Researcher: The target is a TlpA disulfide reductase family protein from Enterococcus faecium, possibly a single domain of it.

Target sequence: KYDLTMVNVFATWCKACVKEIPDLVEVQNEMKSKGVNIVGVVTDPVDDNGENKEAIEKSKLIHEKTKASYPFLMPDVEWQHFF

Starting nanobody: QVQLVESGGGLVQAGGSLRLSCAASGRTDSIDAMGWFRQAPGKEREIVGAIRWSDGSTYYADSVRGRVTISRDYAQNTVYLQMNSLKPEDTAVYYCAAITRRFGGGPGNRFLLFYWGQGTQVTVSS

Predicted structure:
Amino acid sequence: KYDLTMVNVFATWCKACVKEIPDLVEVQNEMKSKGVNIVGVVTDPVDDNGENKEAIEKSKLIHEKTKASYPFLMPDVEWQHFF
Amino acid sequence: QVQLVESGGGLVQAGGSLRLSCAASGRTDSIDAMGWFRQAPGKEREIVGAIRWSDGSTYYADSVRGRVTISRDYAQNTVYLQMNSLKPEDTAVYYCAAITRRFGGGPGNRFLLFYWGQGTQVTVSS
């Protein structure tokens, strides 16, 4: 009955991490019917304003290429410590 | 599983204070951090702040920095959110969250779970 979210933490430069995403998309399709949400958290370094244009562009390309059905989030520098 | 129960919400005058509590039960040994999020009507859920369980280090969102304090009670597996100098824009449903340690096999596996409470309403009148 609790809202549960599974977080996949990855960096855009980690090729092994990125290769796993298509498998997670398939898992998400099965787990969604069971009430489990998935999000991706991008951990590429950002400045104090939460900006890294290269990482943002890469995460968008990865999202398109993998056909991910869940969002990729980019936390600010302080929030990243918790991932 | 981890279960989270929030309490302490209510109606408060602008400039006032309120303390929220969140008790964790179940497999609490897996928790690495706990924190608070909020969601105002028509807005996305946003972080308020968090506290790491191992060392007590804290994070606060800029919108509340200086006005809120997160603390914990180890014996009760409880986290608190003390809110001061409340403004009407702090009106929202406040959710407790617990973040597990990372898990998974292999070098590319980086997963963690977010558990969410039911939420408690905070309303700040002008």
């Amino acid at each position: 009955k609790y809202d549960l979210t599974m977080v996949n933490v990855f960096a855009t430069w980690c090729k092994a991490c990125v290769k796993e995403i298509p498998d997670l998309v398939e898992v998400q399709n099965e787990m969604k019917s069971k009430g489990v949400n998935i999000v991706g958290v991008v951990t590429d370094p950002v400045d104090d304003n939460g900006e890294n244009k290269e990482a943002i562009e890469k995460s968008k390309l990865i999202h398109e290429k993998t056909k991910a059905s869940y969002p990729f989030l980019m936390p600010d520098v302080e929030w990243q410590h918790f991932f | 599983q981890v279960q989270l129960v929030e309490s302490g919400g209510g109606l408060v005058q602008a400039g006032g204070s309120l303390r929220l509590s969140c008790a964790a039960s179940g497999r609490t040994d897996s928790i690495d951090a706990m924190g608070w999020f909020r969601q105002a009507p028509g807005k996305e859920r946003e972080i308020v702040g968090a506290i790491r369980w191992s060392d007590g280090s804290t994070y606060y969102a800029d919108s509340v920095r200086g006005r809120v304090t997160i603390s914990r009670d180890y014996a009760q597996n409880t986290v608190y959110l003390q809110m001061n100098s409340l403004k009407p824009e702090d009106t929202a449903v406040y959710y407790c969250a617990a973040i597990t340690r990372r898990f998974g096999g292999g070098p590319g596996n980086r997963f963690l779970l977010f558990y969410w409470g039911q939420g408690t309403q905070v309303t700040v009148s002008s």

With each chain numbered sequentially, how does the nanobody sit?

Modeller: Its CDR3 runs alongside a target strand. Binder Arg110, Leu112, Phe114 and framework Trp116 pair backbone to backbone with target Val9, Val7, Thr5 and Asp3. Binder Ala33, Phe37, Ile47, Ala50 and Tyr59 gather around target Trp79 and Phe82. All structures here are computed, so every effect on binding is a prediction rather than a measurement.

Researcher: In the binder's CDR3, Asn109 grazes target Glu20. What does p.Asn109Phe do?

Modeller: It is predicted to diminish binding. No reliable placement emerges, but a nonpolar ring may be a poor neighbor for that acid.

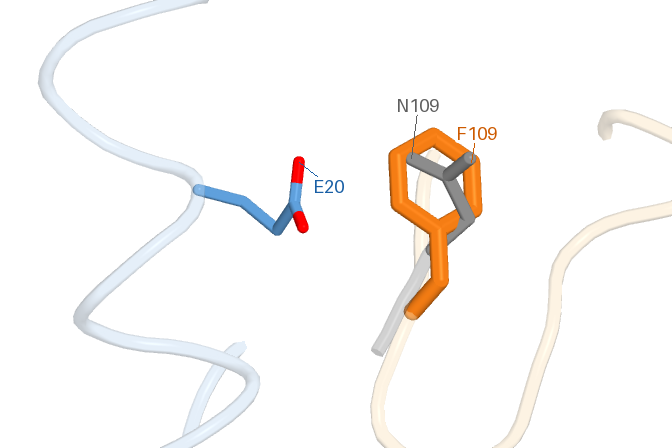
The p.Asn109Phe swap, with the old side chain gray, the new one orange and target Glu20 blue. Throughout, dashed lines are the polar contacts of just the one model drawn; the text goes by what most predictions agree on, which may be fewer bonds.

Researcher: Thr58 in CDR2 brushes target Phe82. What about p.Thr58Ser?

Modeller: The predicted effect is positive, and this design becomes the parent, the base for further swaps. Serine keeps the hydroxyl and sheds a methyl group. It makes no consistent target contact, so the contacts leave the gain unexplained.

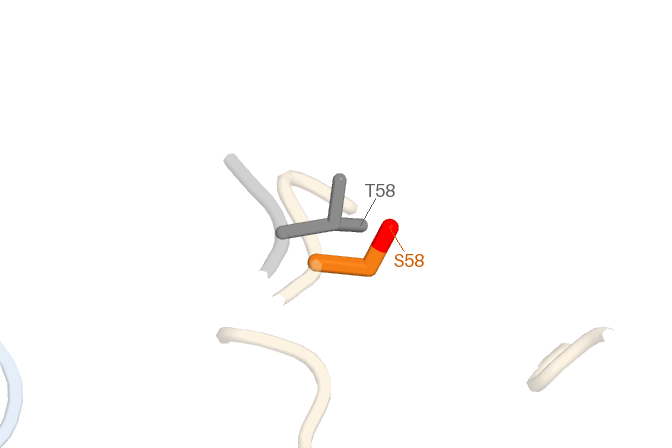
Close-up of p.Thr58Ser, with no target residue near enough to draw.

Researcher: In this parent, CDR3's Leu112 pairs with the backbone of target Val7 and lies against target Val7 and Phe83. How does p.Leu112Asn fare?

Modeller: It is computed to be strongly unfavorable, with no dependable pose. Asparagine is close to leucine in size, but its polar amide probably suits this greasy patch badly.

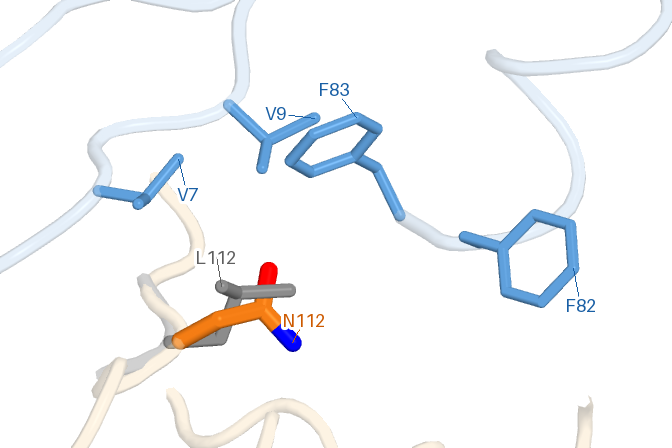
The p.Leu112Asn swap beside target Val7, Val9, Phe82 and Phe83.

Researcher: And p.Leu112Trp, replacing the same leucine against target Val7 and Phe83?

Modeller: That variant is expected to be a much weaker binder. Its placement is uncertain; tryptophan is hydrophobic, but the double ring may be too bulky beside the paired strands.

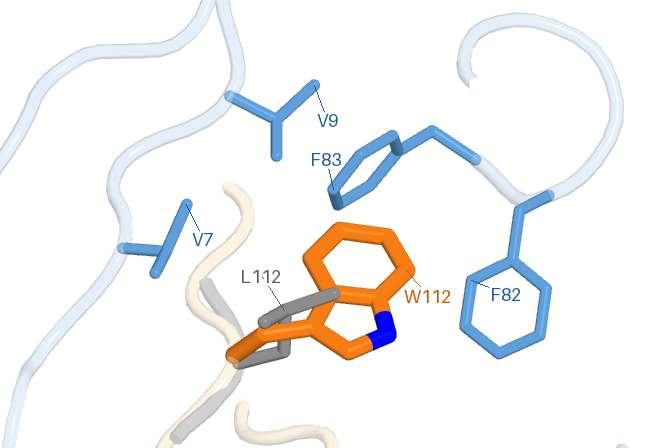
The p.Leu112Trp swap beside target Val7, Val9, Phe82 and Phe83.

Researcher: Ala33 in CDR1 rests against target Phe82. What happens with p.Ala33Trp?

Modeller: It is predicted to be harmless but no improvement, so the parent stays. Tryptophan still meets target Phe82, as binder Phe37 and Ile47 now do, and Ile47 also reaches target Glu78. However, binder Ala50 and Tyr59 leave target Trp79, and binder Arg52 loses its hydrogen bond to target His81. The gains and losses plausibly cancel.

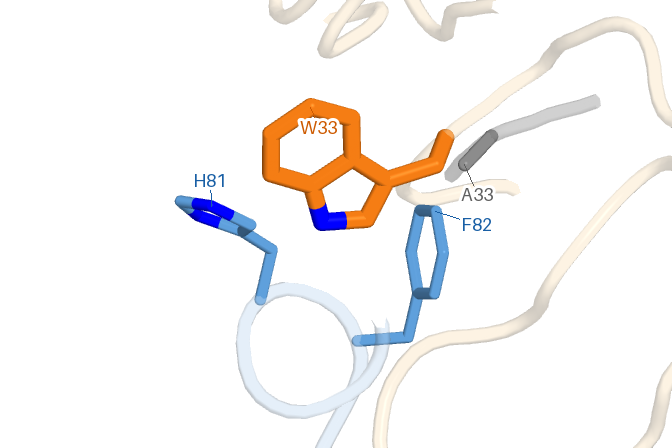
The p.Ala33Trp swap with target His81 and Phe82.

Researcher: Leu113 in CDR3 contacts target Leu4 and Met6. What comes of p.Leu113Val?

Modeller: It is predicted to diminish binding sharply. Valine keeps target Leu4 but misses Met6, suggesting that leucine's reach matters. Binder Arg102 also loses its bond to target Phe83, and binder Leu112 its packing against target Val7. New contacts with target Phe82 and Val9 apparently cannot compensate.

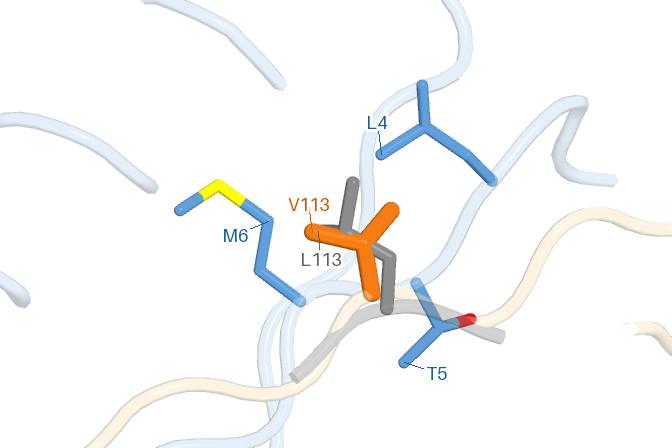
The p.Leu113Val swap with target Leu4, Thr5 and Met6.

Researcher: Back at binder Leu112, against target Val7 and Phe83, what does p.Leu112Phe give?

Modeller: The predicted effect is negative. Phenylalanine keeps the backbone bond and both neighbors, and adds target Val9. Elsewhere, binder Asn109 gains a hydrogen bond to target Asn8, while binder Ala33 loses target Phe82. The ring may disturb nearby packing, so extra contacts need not mean a better fit.

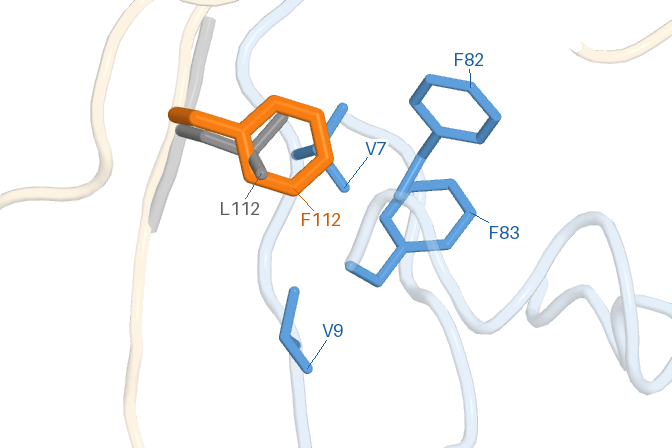
The p.Leu112Phe swap among target Val7, Val9, Phe82 and Phe83.

Researcher: Binder Asn109 has no persistent target contact in the parent. How about p.Asn109Trp?

Modeller: This swap is predicted to be very harmful. Tryptophan reaches target Cys17, Glu20 and Leu24, and binder Trp116 gains packing against target Thr5. Yet binder Arg102 and Phe114 lose target Phe83, and binder Leu113 loses target Leu4. Accommodating the ring seems to unsettle the rest of CDR3.

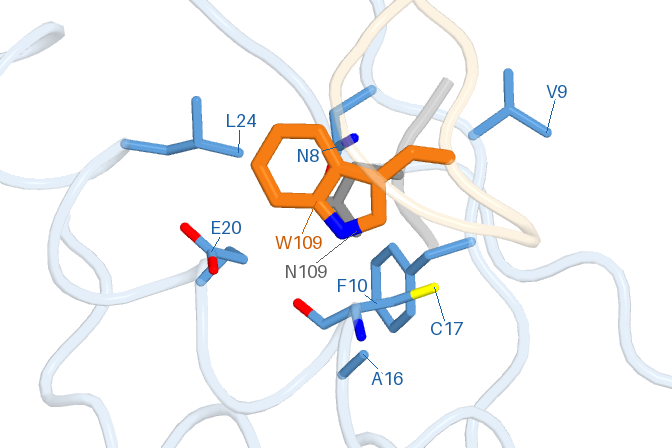
The p.Asn109Trp swap with target residues including Cys17, Glu20 and Leu24.

Researcher: Phe114 in CDR3 bonds to the backbone of target Thr5 and nestles against target Val7 and Phe83. What follows from p.Phe114His?

Modeller: It is expected to be a far weaker binder, and no convincing complex emerges. Histidine's smaller, more polar ring probably matches those nonpolar neighbors poorly.

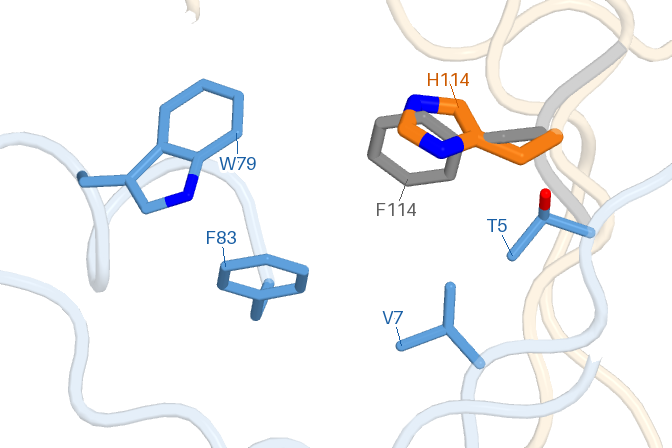
The p.Phe114His swap with target Thr5, Val7, Trp79 and Phe83.

Researcher: What about p.Phe114Ser, at that same spot by target Val7 and Phe83?

Modeller: It is computed to be highly unfavorable. The pose is unresolved, though removing the ring would likely leave a hydrophobic gap that serine cannot fill.

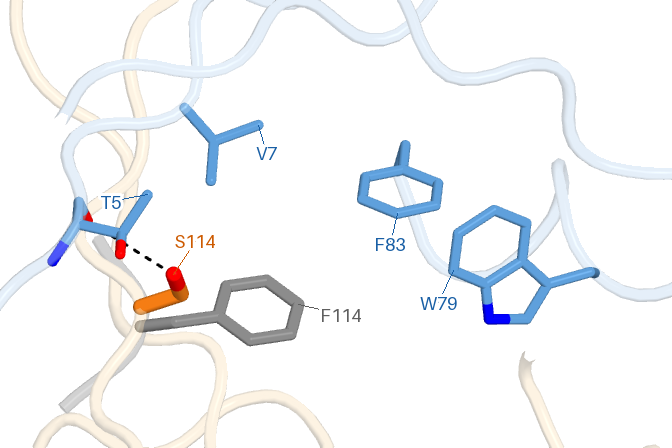
The p.Phe114Ser swap with target Thr5, Val7, Trp79 and Phe83.

Researcher: Tyr59 in CDR2 hydrogen-bonds to target Asp76 and leans on target Glu78, Trp79 and Phe82. How does the round with p.Tyr59Gly go?

Modeller: The predicted effect is strongly negative, and the binder cannot be placed reliably. Glycine offers neither ring nor hydroxyl, so it presumably gives up packing and hydrogen bonding together, and may loosen the backbone.

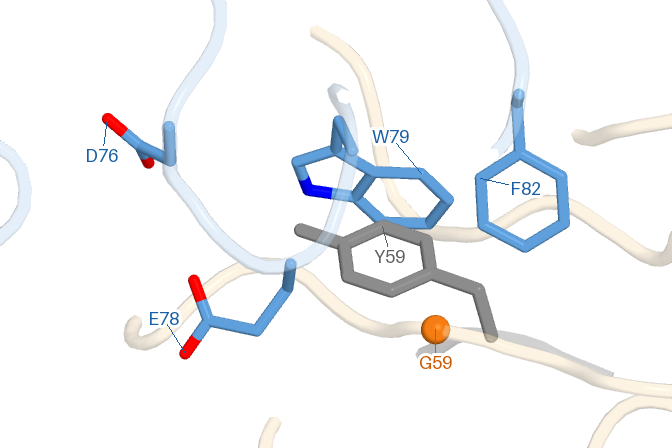
The p.Tyr59Gly swap with target Asp76, Glu78, Trp79 and Phe82.

Researcher: And p.Leu112Asp, where the binder's leucine meets target Val7 and Phe83?

Modeller: It is predicted to diminish binding greatly. There is no trustworthy pose, but burying a charge among nonpolar groups is usually costly. Taken with asparagine, tryptophan and phenylalanine, this suggests the site prefers both leucine's greasiness and its shape.

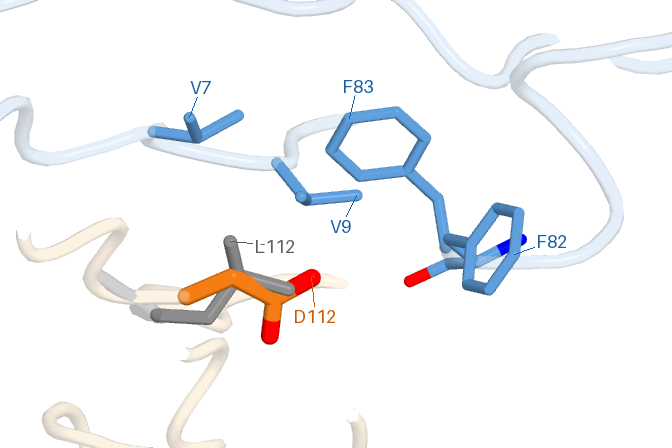
The p.Leu112Asp swap beside target Val7, Val9, Phe82 and Phe83.

Researcher: The parent still has Asn109, without a regular partner on the target. What does p.Asn109Ile do?

Modeller: It is computed to be very unfavorable. Isoleucine lies against target Glu20, offering its charge nothing. All three hydrophobic replacements fare worse, so this position may need asparagine's polarity or the loop shape it permits.

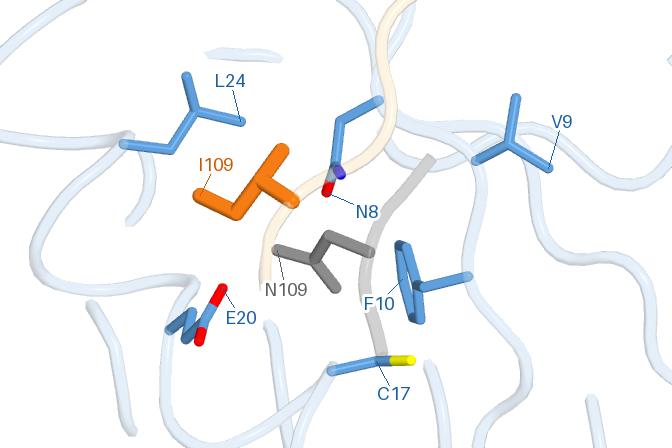
The p.Asn109Ile swap with target residues including Asn8, Cys17 and Glu20.

Researcher: Gly105 in CDR3 only skims target Glu20. What is the result of p.Gly105Glu?

Modeller: The variant is expected to be a much weaker binder. Glutamate finds no lasting partner. Binder Arg110 gains target Val9 and Phe83, and binder Phe114 settles against target Thr5, but binder Leu112 loses its packing with target Val7. Lost flexibility or repulsion from target Glu20 could be responsible.

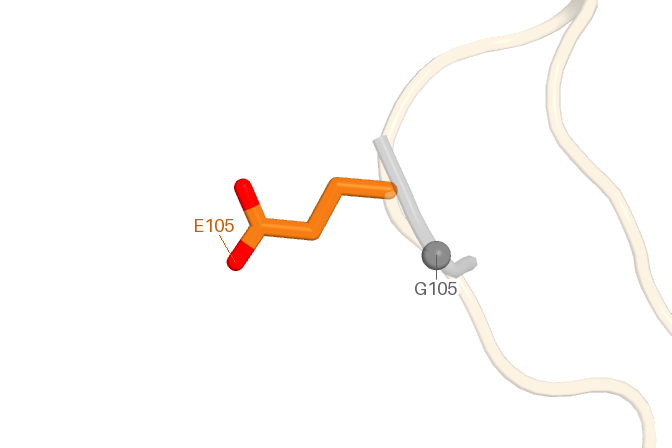
The p.Gly105Glu swap, with the old binder laid onto the new pose and no target residue near enough to draw.

Researcher: How does p.Phe114Tyr fare, given the binder ring's contacts with target Val7 and Phe83?

Modeller: It is predicted to be severely harmful, leaving the binding mode unclear. Tyrosine adds only a hydroxyl, so alongside histidine and serine it points to a snug site that disfavors polar groups.

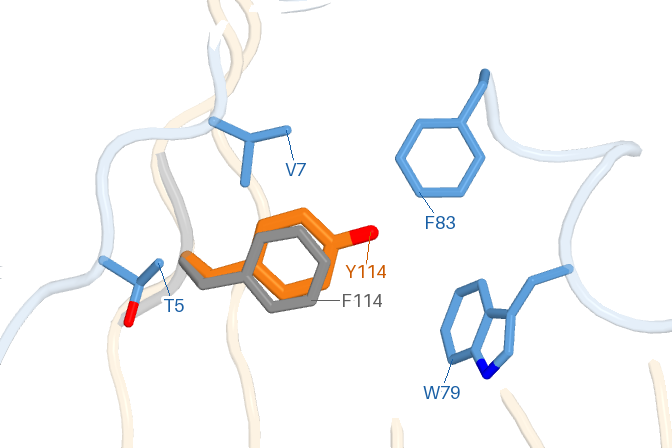
The p.Phe114Tyr swap with target Thr5, Val7, Trp79 and Phe83.

Researcher: Arg102 in CDR3 hydrogen-bonds to the backbone of target Phe83. What about p.Arg102Leu?

Modeller: The predicted effect is negative and large. Leucine holds no stable contact, and its side chain cannot donate that bond. Binder Arg110 picks up target Phe83 and Val9, while binder Leu112 loses packing against target Val7. Arginine at 102 probably helps seat the loop.

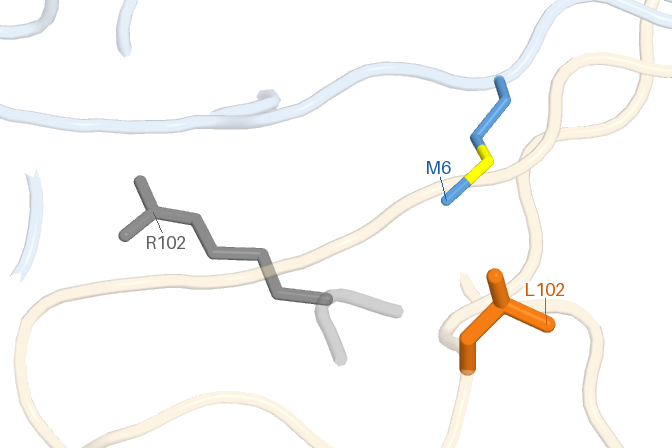
The p.Arg102Leu swap near target Met6, with the old binder laid onto the new pose.

Researcher: Arg52 in CDR2 hydrogen-bonds to the backbone of target His81. What about p.Arg52Lys?

Modeller: It is predicted to boost binding, and the variant becomes the parent. Lysine retains the bond and also lies against target Phe82. Its slimmer chain may let the methylene groups meet the ring while the amine holds the backbone.

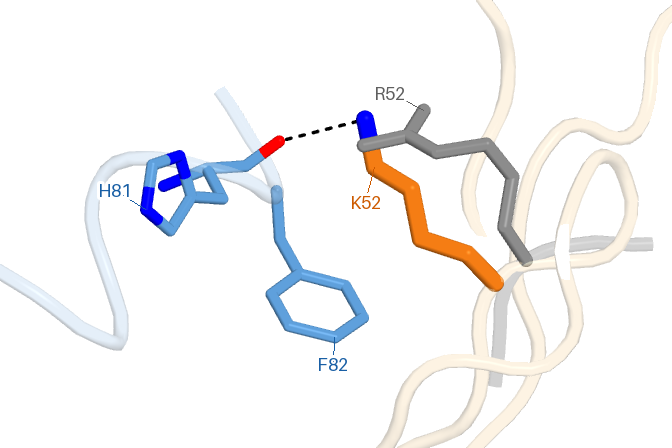
The p.Arg52Lys swap with target His81 and Phe82.

Researcher: Which design comes out best overall?

Modeller: The one carrying p.Thr58Ser and p.Arg52Lys. It is expected to be a much stronger binder than the starting nanobody, although confidence in its modelled interface is moderate.

Final sequence: QVQLVESGGGLVQAGGSLRLSCAASGRTDSIDAMGWFRQAPGKEREIVGAIKWSDGSSYYADSVRGRVTISRDYAQNTVYLQMNSLKPEDTAVYYCAAITRRFGGGPGNRFLLFYWGQGTQVTVSS

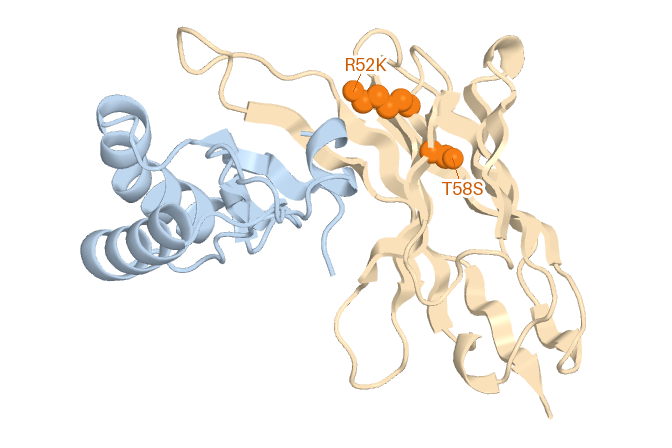
The whole final complex, with the target pale blue, the binder pale orange and the side chains changed by p.Thr58Ser and p.Arg52Lys as orange spheres.

Researcher: So what does this target want from a binder?

Modeller: The predictions favor a CDR3 that pairs with the target's backbone from Thr5 to Val9 and presents closely fitted nonpolar side chains: leucine at binder positions 112 and 113, and phenylalanine at 114. They also favor a long hydrogen-bond donor, binder Arg102, reaching target Phe83.

Around target Trp79 and Phe82, they favor binder Tyr59, which both packs and hydrogen-bonds, a slender donor in Lys52, and a small Ser58 nearby. Binder position 33 accepts tryptophan without benefit.

On the binder, they argue against polar groups at 112 or 114, aromatic rings at 112, shortening 113, stripping the side chain from 59, hydrophobic replacements at 102 or 109, and glutamate in place of Gly105.